# A nanobody against an H2TH DNA-binding domain

The surface this nanobody covers is largely helical and rich in charged side chains, with loops along its edges. It belongs to a DNA glycosylase/AP lyase H2TH DNA-binding domain-containing protein from Actinomycetota. Nothing here is measured: every structure and outcome is computed.

Target sequence: MDQARLAGVGNLIADEALWKAGLDPRRPASSLTTAETRRLHRHLRAVVSDLLERGGSHLGDLLAARVPGGRCPRDGEPLARDQVGGRTTWWCPRHQR

Starting nanobody: QVQLVESGGGLVQPGGRLRLSCAASGFTGRIYEMQWYRQSPGTERELVAAIWIKDGDTDYGDSVKGRFTISRDNAKTTVYLEMNSLKPEDTATYYCSALTPSRWYWGRGTQVTVSS

Computed backbone of the complex, before any changes:
Amino acid sequence: MDQARLAGVGNLIADEALWKAGLDPRRPASSLTTAETRRLHRHLRAVVSDLLERGGSHLGDLLAARVPGGRCPRDGEPLARDQVGGRTTWWCPRHQR
Amino acid sequence: QVQLVESGGGLVQPGGRLRLSCAASGFTGRIYEMQWYRQSPGTERELVAAIWIKDGDTDYGDSVKGRFTISRDNAKTTVYLEMNSLKPEDTATYYCSALTPSRWYWGRGTQVTVSS
């Protein structure tokens, strides 16, 4: 439960931050521009801060949509789901590039 | 209710200038970031500019960097996009958006057309 749960929480945080930053989770980290990296870091900090501040009640817009048939809360696009870096990852193929 | 209302679009010649405005109203919670996006027919929406509301930090798309400036009023209820040195490829519907902890909000959009 401990490592699997921690990995699961990390997945949610990562998915939410990438979704807010508009970044495709399949991109290698080396492909991010300085500006893209800066946006991702800002969104990561915001997502973590909200999680800690709110006691985990809301992780963000994407959480409820991470189900079969789920759709991007921004675009209405069916979410993509795949293994990325050995973990289940959900993203919007329309706005996450 | 929550609204984002864009204005300032229009027809302008290449090399011209426009200033877009987005008035935000009805928000009861914190807005993290406000953005301008644009979309041409047959393409996806692309980020043009963003401003982090708390500290005023900004980001720009590569194609507009140095030509466009995002800003906000002192009341933090209106954001602006100053568009200089406009090119035909800047022709698009420009959308204002606002990102809160719980939701991503969109305006209706305003048309910008750059043509001789």

Numbering runs sequentially along each chain and follows no antibody scheme. Target residues are always marked as such, and all others belong to the binder. Each candidate is made from the best design so far, called the parent sequence.

## The three CDR loops

Candidate 1 changes glutamate 33 to tyrosine in CDR1, plus leucine 99 to isoleucine and serine 102 to aspartate in CDR3. With these edits, contact with the target is expected to weaken. They move a negative charge from CDR1 to CDR3, but neither design settles into a reliable pose, so contacts cannot explain the result.

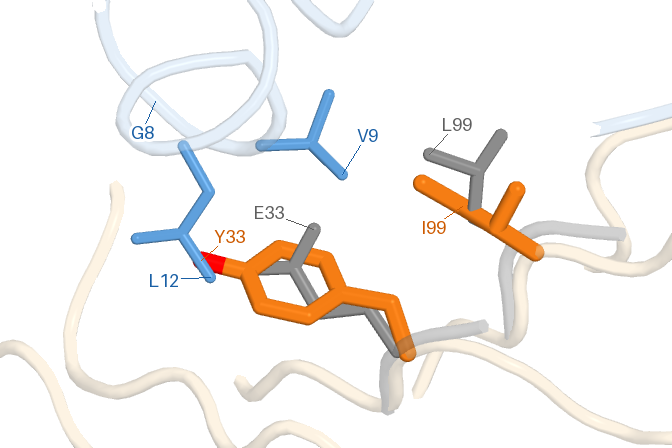
Glutamate 33 to tyrosine and leucine 99 to isoleucine are overlaid, with old side chains gray, new ones orange, and target Gly8, Val9 and Leu12 blue. In every panel, a dashed line is a polar contact in that particular model; the text goes by what most predictions agree on, which may be fewer bonds.

Candidate 2 changes glutamate 33 to alanine, aspartate 59 to tryptophan and leucine 99 to glutamate, one edit per loop. Its predicted affinity decreases. CDR2 gains a large ring and CDR3 gains a charge, yet the binder's placement remains uncertain.

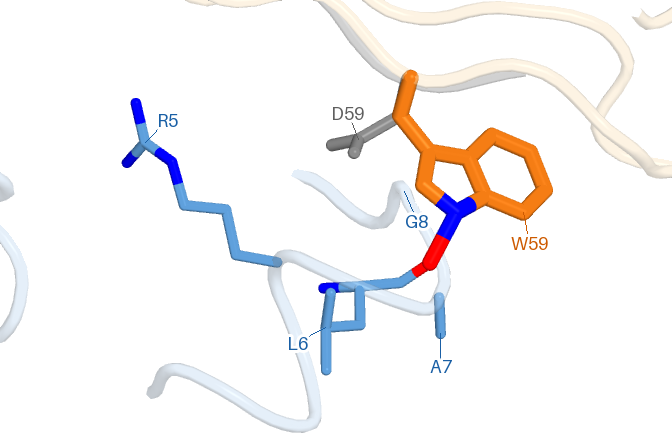
Aspartate 59 to tryptophan is overlaid beside target Arg5, Leu6, Ala7 and Gly8.

Candidate 3 changes tyrosine 32 to serine in CDR1, with aspartate 57 to alanine and aspartate 59 to glycine in CDR2. Per the model, binding moves downward. All three side chains shrink, which may leave less to grip with, but there is no dependable structure to check.

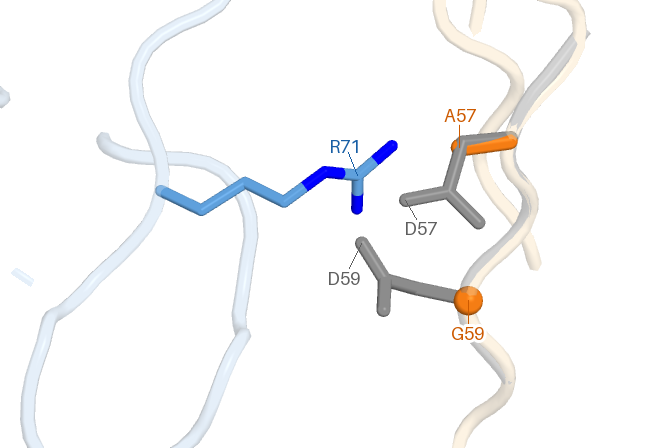
Aspartate 59 to glycine and aspartate 57 to alanine are overlaid beside target Arg71.

Candidate 4 changes only glutamate 33 to aspartate, and this lowers predicted affinity. The charge stays while the side chain loses a carbon, so reach may matter, although the pose is still unresolved. The starting design remains the parent sequence.

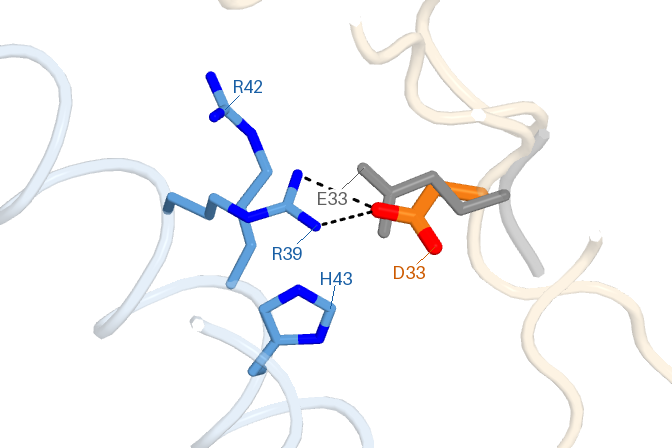
Glutamate 33 to aspartate appears with target Arg39, Arg42 and His43.

Candidate 5 changes arginine 30 to histidine in CDR1, aspartate 59 to tyrosine and serine 102 to phenylalanine. Relative to the parent sequence, these edits strengthen the modelled association. A well-defined pose emerges, in which Tyr59 rests against target Ala35 and Arg39, and Phe102 against target Arg54. His30 has no lasting partner. Aromatic rings lie well along arginine side chains, which may help anchor the binder, but no edit can be credited alone. All three carry forward.

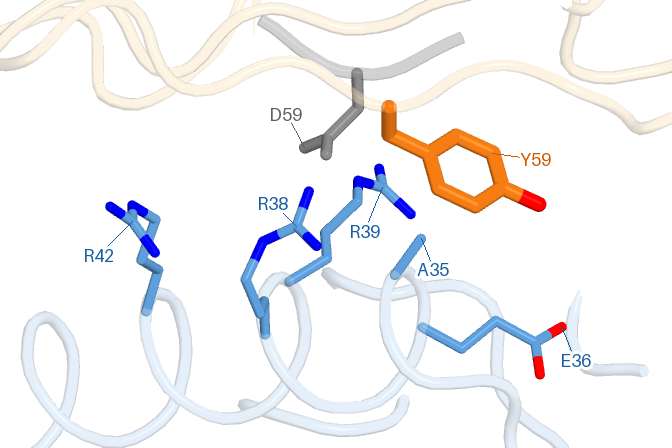
Aspartate 59 to tyrosine appears with target Ala35, Glu36, Arg38 and Arg39.

## Aromatic side chains in CDR3 and CDR1

Candidate 6 changes tryptophan 104 to aspartate in CDR3, which is predicted to be detrimental to binding. Trp104 nestles against target Trp19, Lys20 and Arg74, whereas the aspartate variant has no reliable placement. An acid might seem suited to two basic neighbours, but this patch apparently prefers a broad ring that can cover the target's tryptophan and long side chains. Trp104 stays.

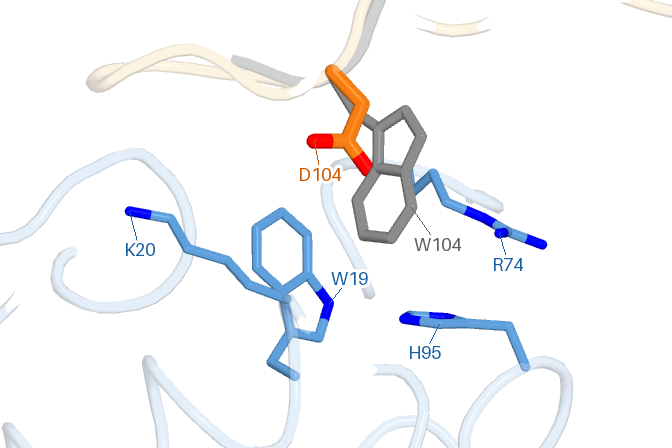
Tryptophan 104 to aspartate is overlaid beside target Trp19, Lys20, Arg74 and His95.

Candidate 7 changes tyrosine 32 to histidine. With this edit, contact with the target is expected to strengthen greatly. Tyr32 presses against target Ala46 and Asp50 and hydrogen bonds to the latter. His32 keeps the alanine contact and the hydrogen bond, but no longer presses on the aspartate. Meanwhile, Phe102 gains contact with target His58 and Gly60. The smaller ring plausibly lets CDR3 settle closer to that target loop. This becomes the parent sequence.

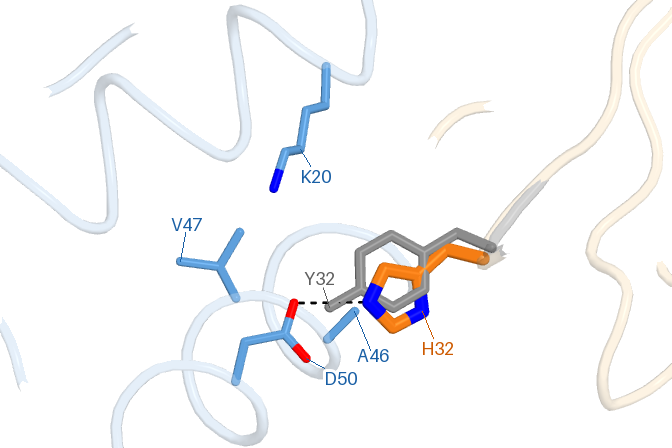
Tyrosine 32 to histidine appears with target Lys20, Ala46, Val47 and Asp50.

## CDR2 and the facing helix

Candidate 8 changes histidine 32 to aspartate, threonine 58 to alanine and tyrosine 59 to aspartate. Its predicted affinity decreases. Asp32 only grazes target Ala46 and loses the hydrogen bond to target Asp50, which may repel it. Ala58 loses the backbone hydrogen bond that Thr58 makes to target Arg38. Asp59 forms a salt bridge with that arginine and still meets target Arg39, but gives up the tyrosine's contacts with target Ala35 and Glu36.

Elsewhere, packing disappears between Glu33 and target Arg39, and between Pro101 and target Asp50. The new salt bridge seems too little to repay these losses, and the edits are dropped.

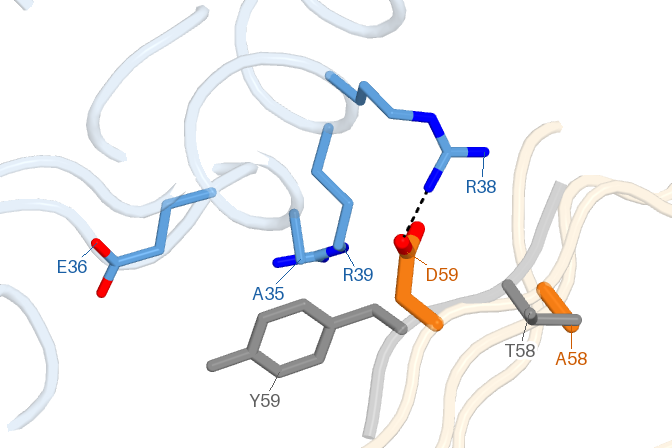
Tyrosine 59 to aspartate and threonine 58 to alanine appear with target Ala35, Glu36, Arg38 and Arg39.

Candidate 9 changes tryptophan 52 to tyrosine in CDR2 and tryptophan 104 to histidine. Per the model, binding moves sharply downward. In the parent sequence, Trp52 spans target Arg42, His43 and Ala46, while Trp104 covers the patch around target Trp19. The variant has no settled pose. Smaller rings probably cover these surfaces less well, though the two effects cannot be separated. Both tryptophans stay.

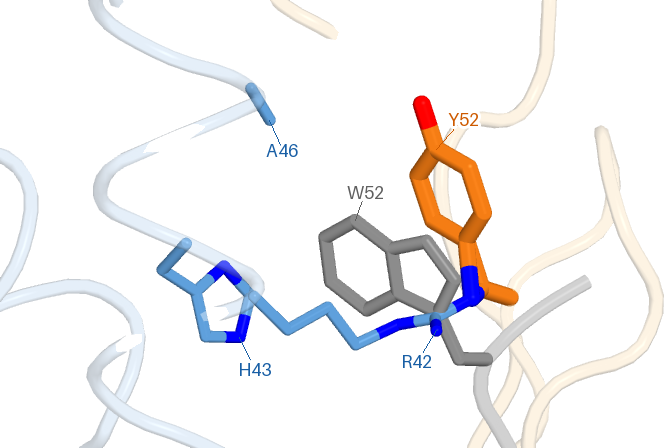
Tryptophan 52 to tyrosine appears with target Arg42, His43 and Ala46.

## CDR3 and its charged neighbours

Candidate 10 changes leucine 99 to lysine and arginine 103 to lysine, and this greatly lowers predicted affinity. Before the edits, Leu99 lies against target Lys20, and Arg103 lies along target Asp61 and forms a salt bridge with it. Afterward, the binder cannot be placed reliably. Lys99 would bring like charges together, while Lys103 keeps its charge but lacks arginine's flat, forked tip. Either could contribute, and neither is kept.

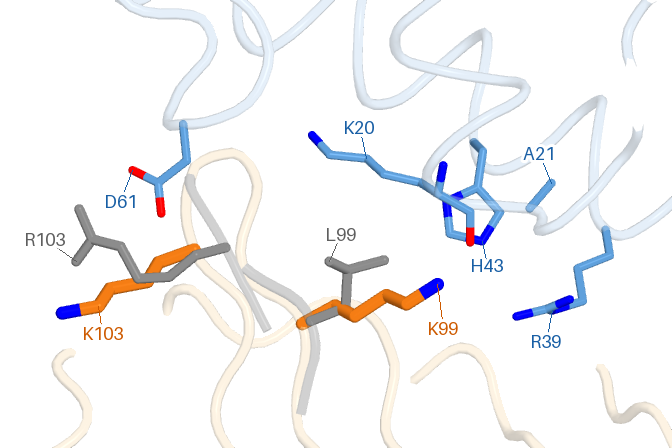
Leucine 99 to lysine and arginine 103 to lysine are overlaid beside target Lys20, His43 and Asp61.

Candidate 11 changes aspartate 57 to threonine and phenylalanine 102 to leucine. Relative to the parent sequence, the modelled association weakens greatly, and the pose becomes uncertain. Asp57 forms salt bridges with target Arg38 and Arg42, which neutral threonine cannot replace. Phe102 touches target Arg54, His58 and Gly60, and its backbone hydrogen bonds to that of target Asp61. Leucine could keep such a bond, making the lost charge a plausible but unproven cause. The candidate is set aside.

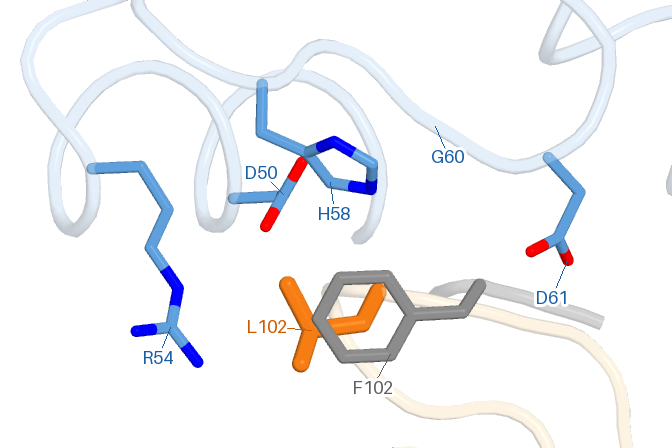
Phenylalanine 102 to leucine appears with target Arg54, His58, Gly60 and Asp61.

Candidate 12 changes histidine 32 to asparagine and phenylalanine 102 to arginine, a pair predicted to be detrimental to binding. Asn32 merely brushes target Ala46 and misses the hydrogen bond to target Asp50. Arg102 still touches target Arg54, now with positive charge beside positive charge, and loses the phenylalanine's loop contacts. Both edits may carry a cost, and the parent sequence stands.

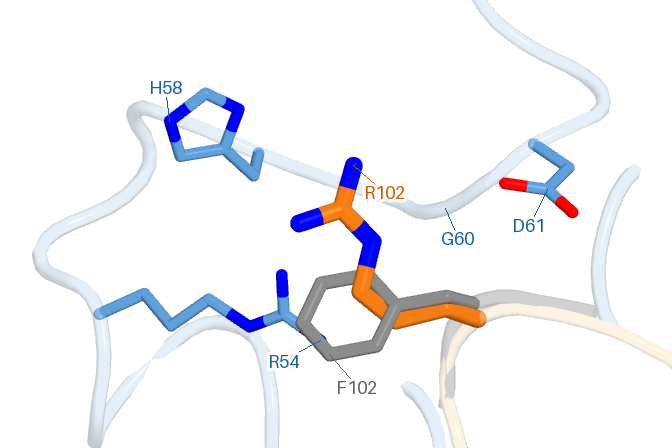
Phenylalanine 102 to arginine appears with target Arg54, His58, Gly60 and Asp61.

Candidate 13 changes histidine 32 to methionine and leucine 99 to glutamate. With these edits, contact with the target is expected to weaken greatly. No trustworthy pose remains. Methionine cannot supply histidine's hydrogen bond to target Asp50. Glutamate could in principle pair with target Lys20, but partly burying a charge in place of leucine may cost more than it returns. Both edits are dropped.

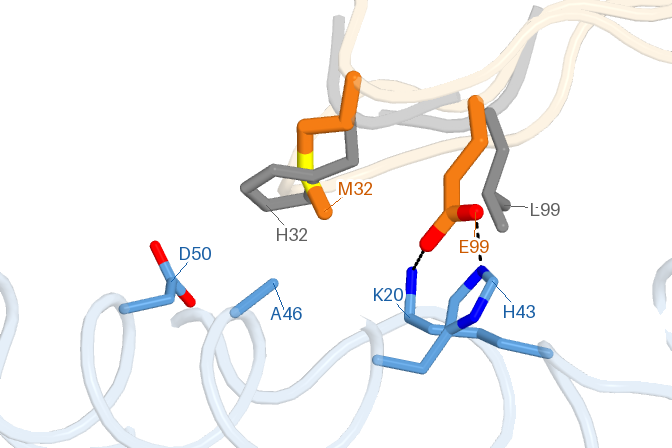
Leucine 99 to glutamate and histidine 32 to methionine appear with target Lys20, His43, Ala46 and Asp50.

Candidate 14 changes only leucine 99 to phenylalanine. Its predicted affinity decreases. Phe99 keeps contact with target Lys20 and reaches target His43, and Trp104 gains a backbone hydrogen bond to target Asp61. However, hydrogen bonds break between framework Tyr37 and target Arg74, and between the Pro101 backbone and target Lys20. Phe102 also leaves target Gly60. The bulkier ring appears to gain contact by disturbing its neighbours, so Leu99 stays.

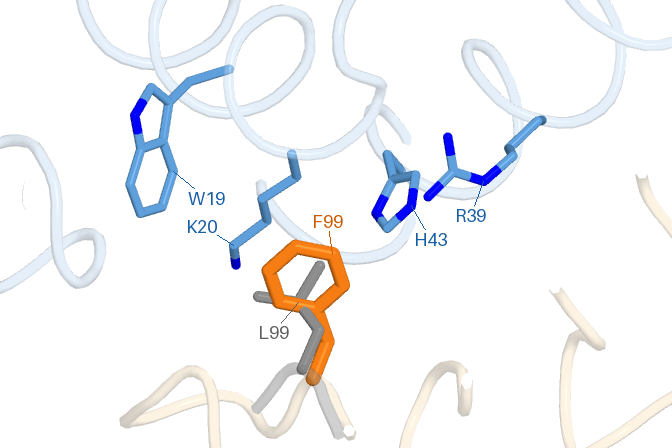
Leucine 99 to phenylalanine appears with target Trp19, Lys20, Arg39 and His43.

## Charged side chains in CDR1

Candidate 15 changes histidine 30 to arginine and phenylalanine 102 to leucine. Per the model, binding moves upward. Where His30 has no steady partner, the restored Arg30 forms a salt bridge with target Glu53. Leu102 gives up target Arg54 and His58 but retains target Gly60 and the backbone bond to target Asp61. The salt bridge may drive the gain, though it is not tested alone. Leucine's acceptability here also points toward Thr57 as the problem in candidate 11. Arg30 and Leu102 carry forward.

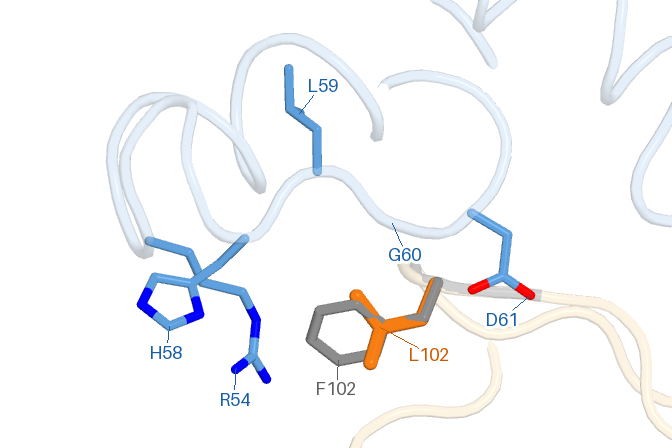
Phenylalanine 102 to leucine appears with target Arg54, His58, Leu59, Gly60 and Asp61.

Candidate 16 changes glutamate 33 to isoleucine and tryptophan 52 to tyrosine, and this greatly lowers predicted affinity. Glu33 sits against target Arg39 and His43, making a salt bridge with the first and a hydrogen bond with the second. Isoleucine's side chain can form neither, and tyrosine offers the same helix less surface than Trp52. The variant lacks a clear pose, and either edit could be responsible. Neither is kept.

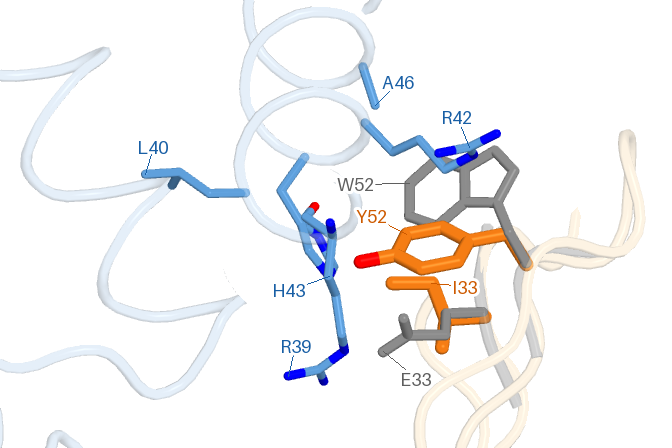
Tryptophan 52 to tyrosine and glutamate 33 to isoleucine are overlaid beside target Arg39, Arg42, His43 and Ala46.

## The whole interface

Candidate 15 is the best design overall, with a confidently modelled interface and far better predicted binding than the start. Its net edits are tyrosine 32 to histidine, aspartate 59 to tyrosine and serine 102 to leucine.

Final sequence: QVQLVESGGGLVQPGGRLRLSCAASGFTGRIHEMQWYRQSPGTERELVAAIWIKDGDTYYGDSVKGRFTISRDNAKTTVYLEMNSLKPEDTATYYCSALTPLRWYWGRGTQVTVSS

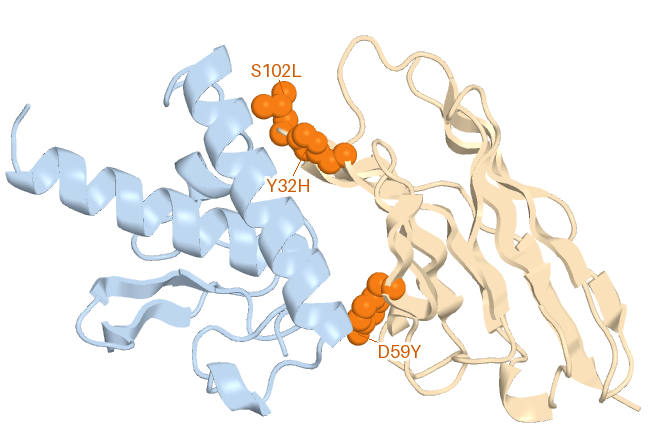
The final complex shows the target in pale blue and the binder in pale orange, with side chains that differ from the start as orange spheres.

The predictions favor a binder that matches the changing charge along the target helix. Glu33, Asp55 and Asp57 meet the basic stretch of target Arg38, Arg39 and Arg42. Farther along, His32 and Arg30 meet target Asp50 and Glu53, and histidine at 32 is the one gain traced to a single edit. Beyond the helix, Arg103 pairs with target Asp61, while framework Tyr37 and Trp106 meet target Arg74, and Glu44 pairs with target Arg94.

They also favor broad rings at Trp52, Tyr59 and Trp104, leucine at 99, and a hydrophobic residue at 102 whose backbone bonds to the target loop. Single edits argue against shortening the acid at 33, placing phenylalanine at 99 or putting an acid at 104. Less directly, combined edits argue against charges at 99 or 102, smaller rings in place of the tryptophans, and removing the acids at 33 or 57.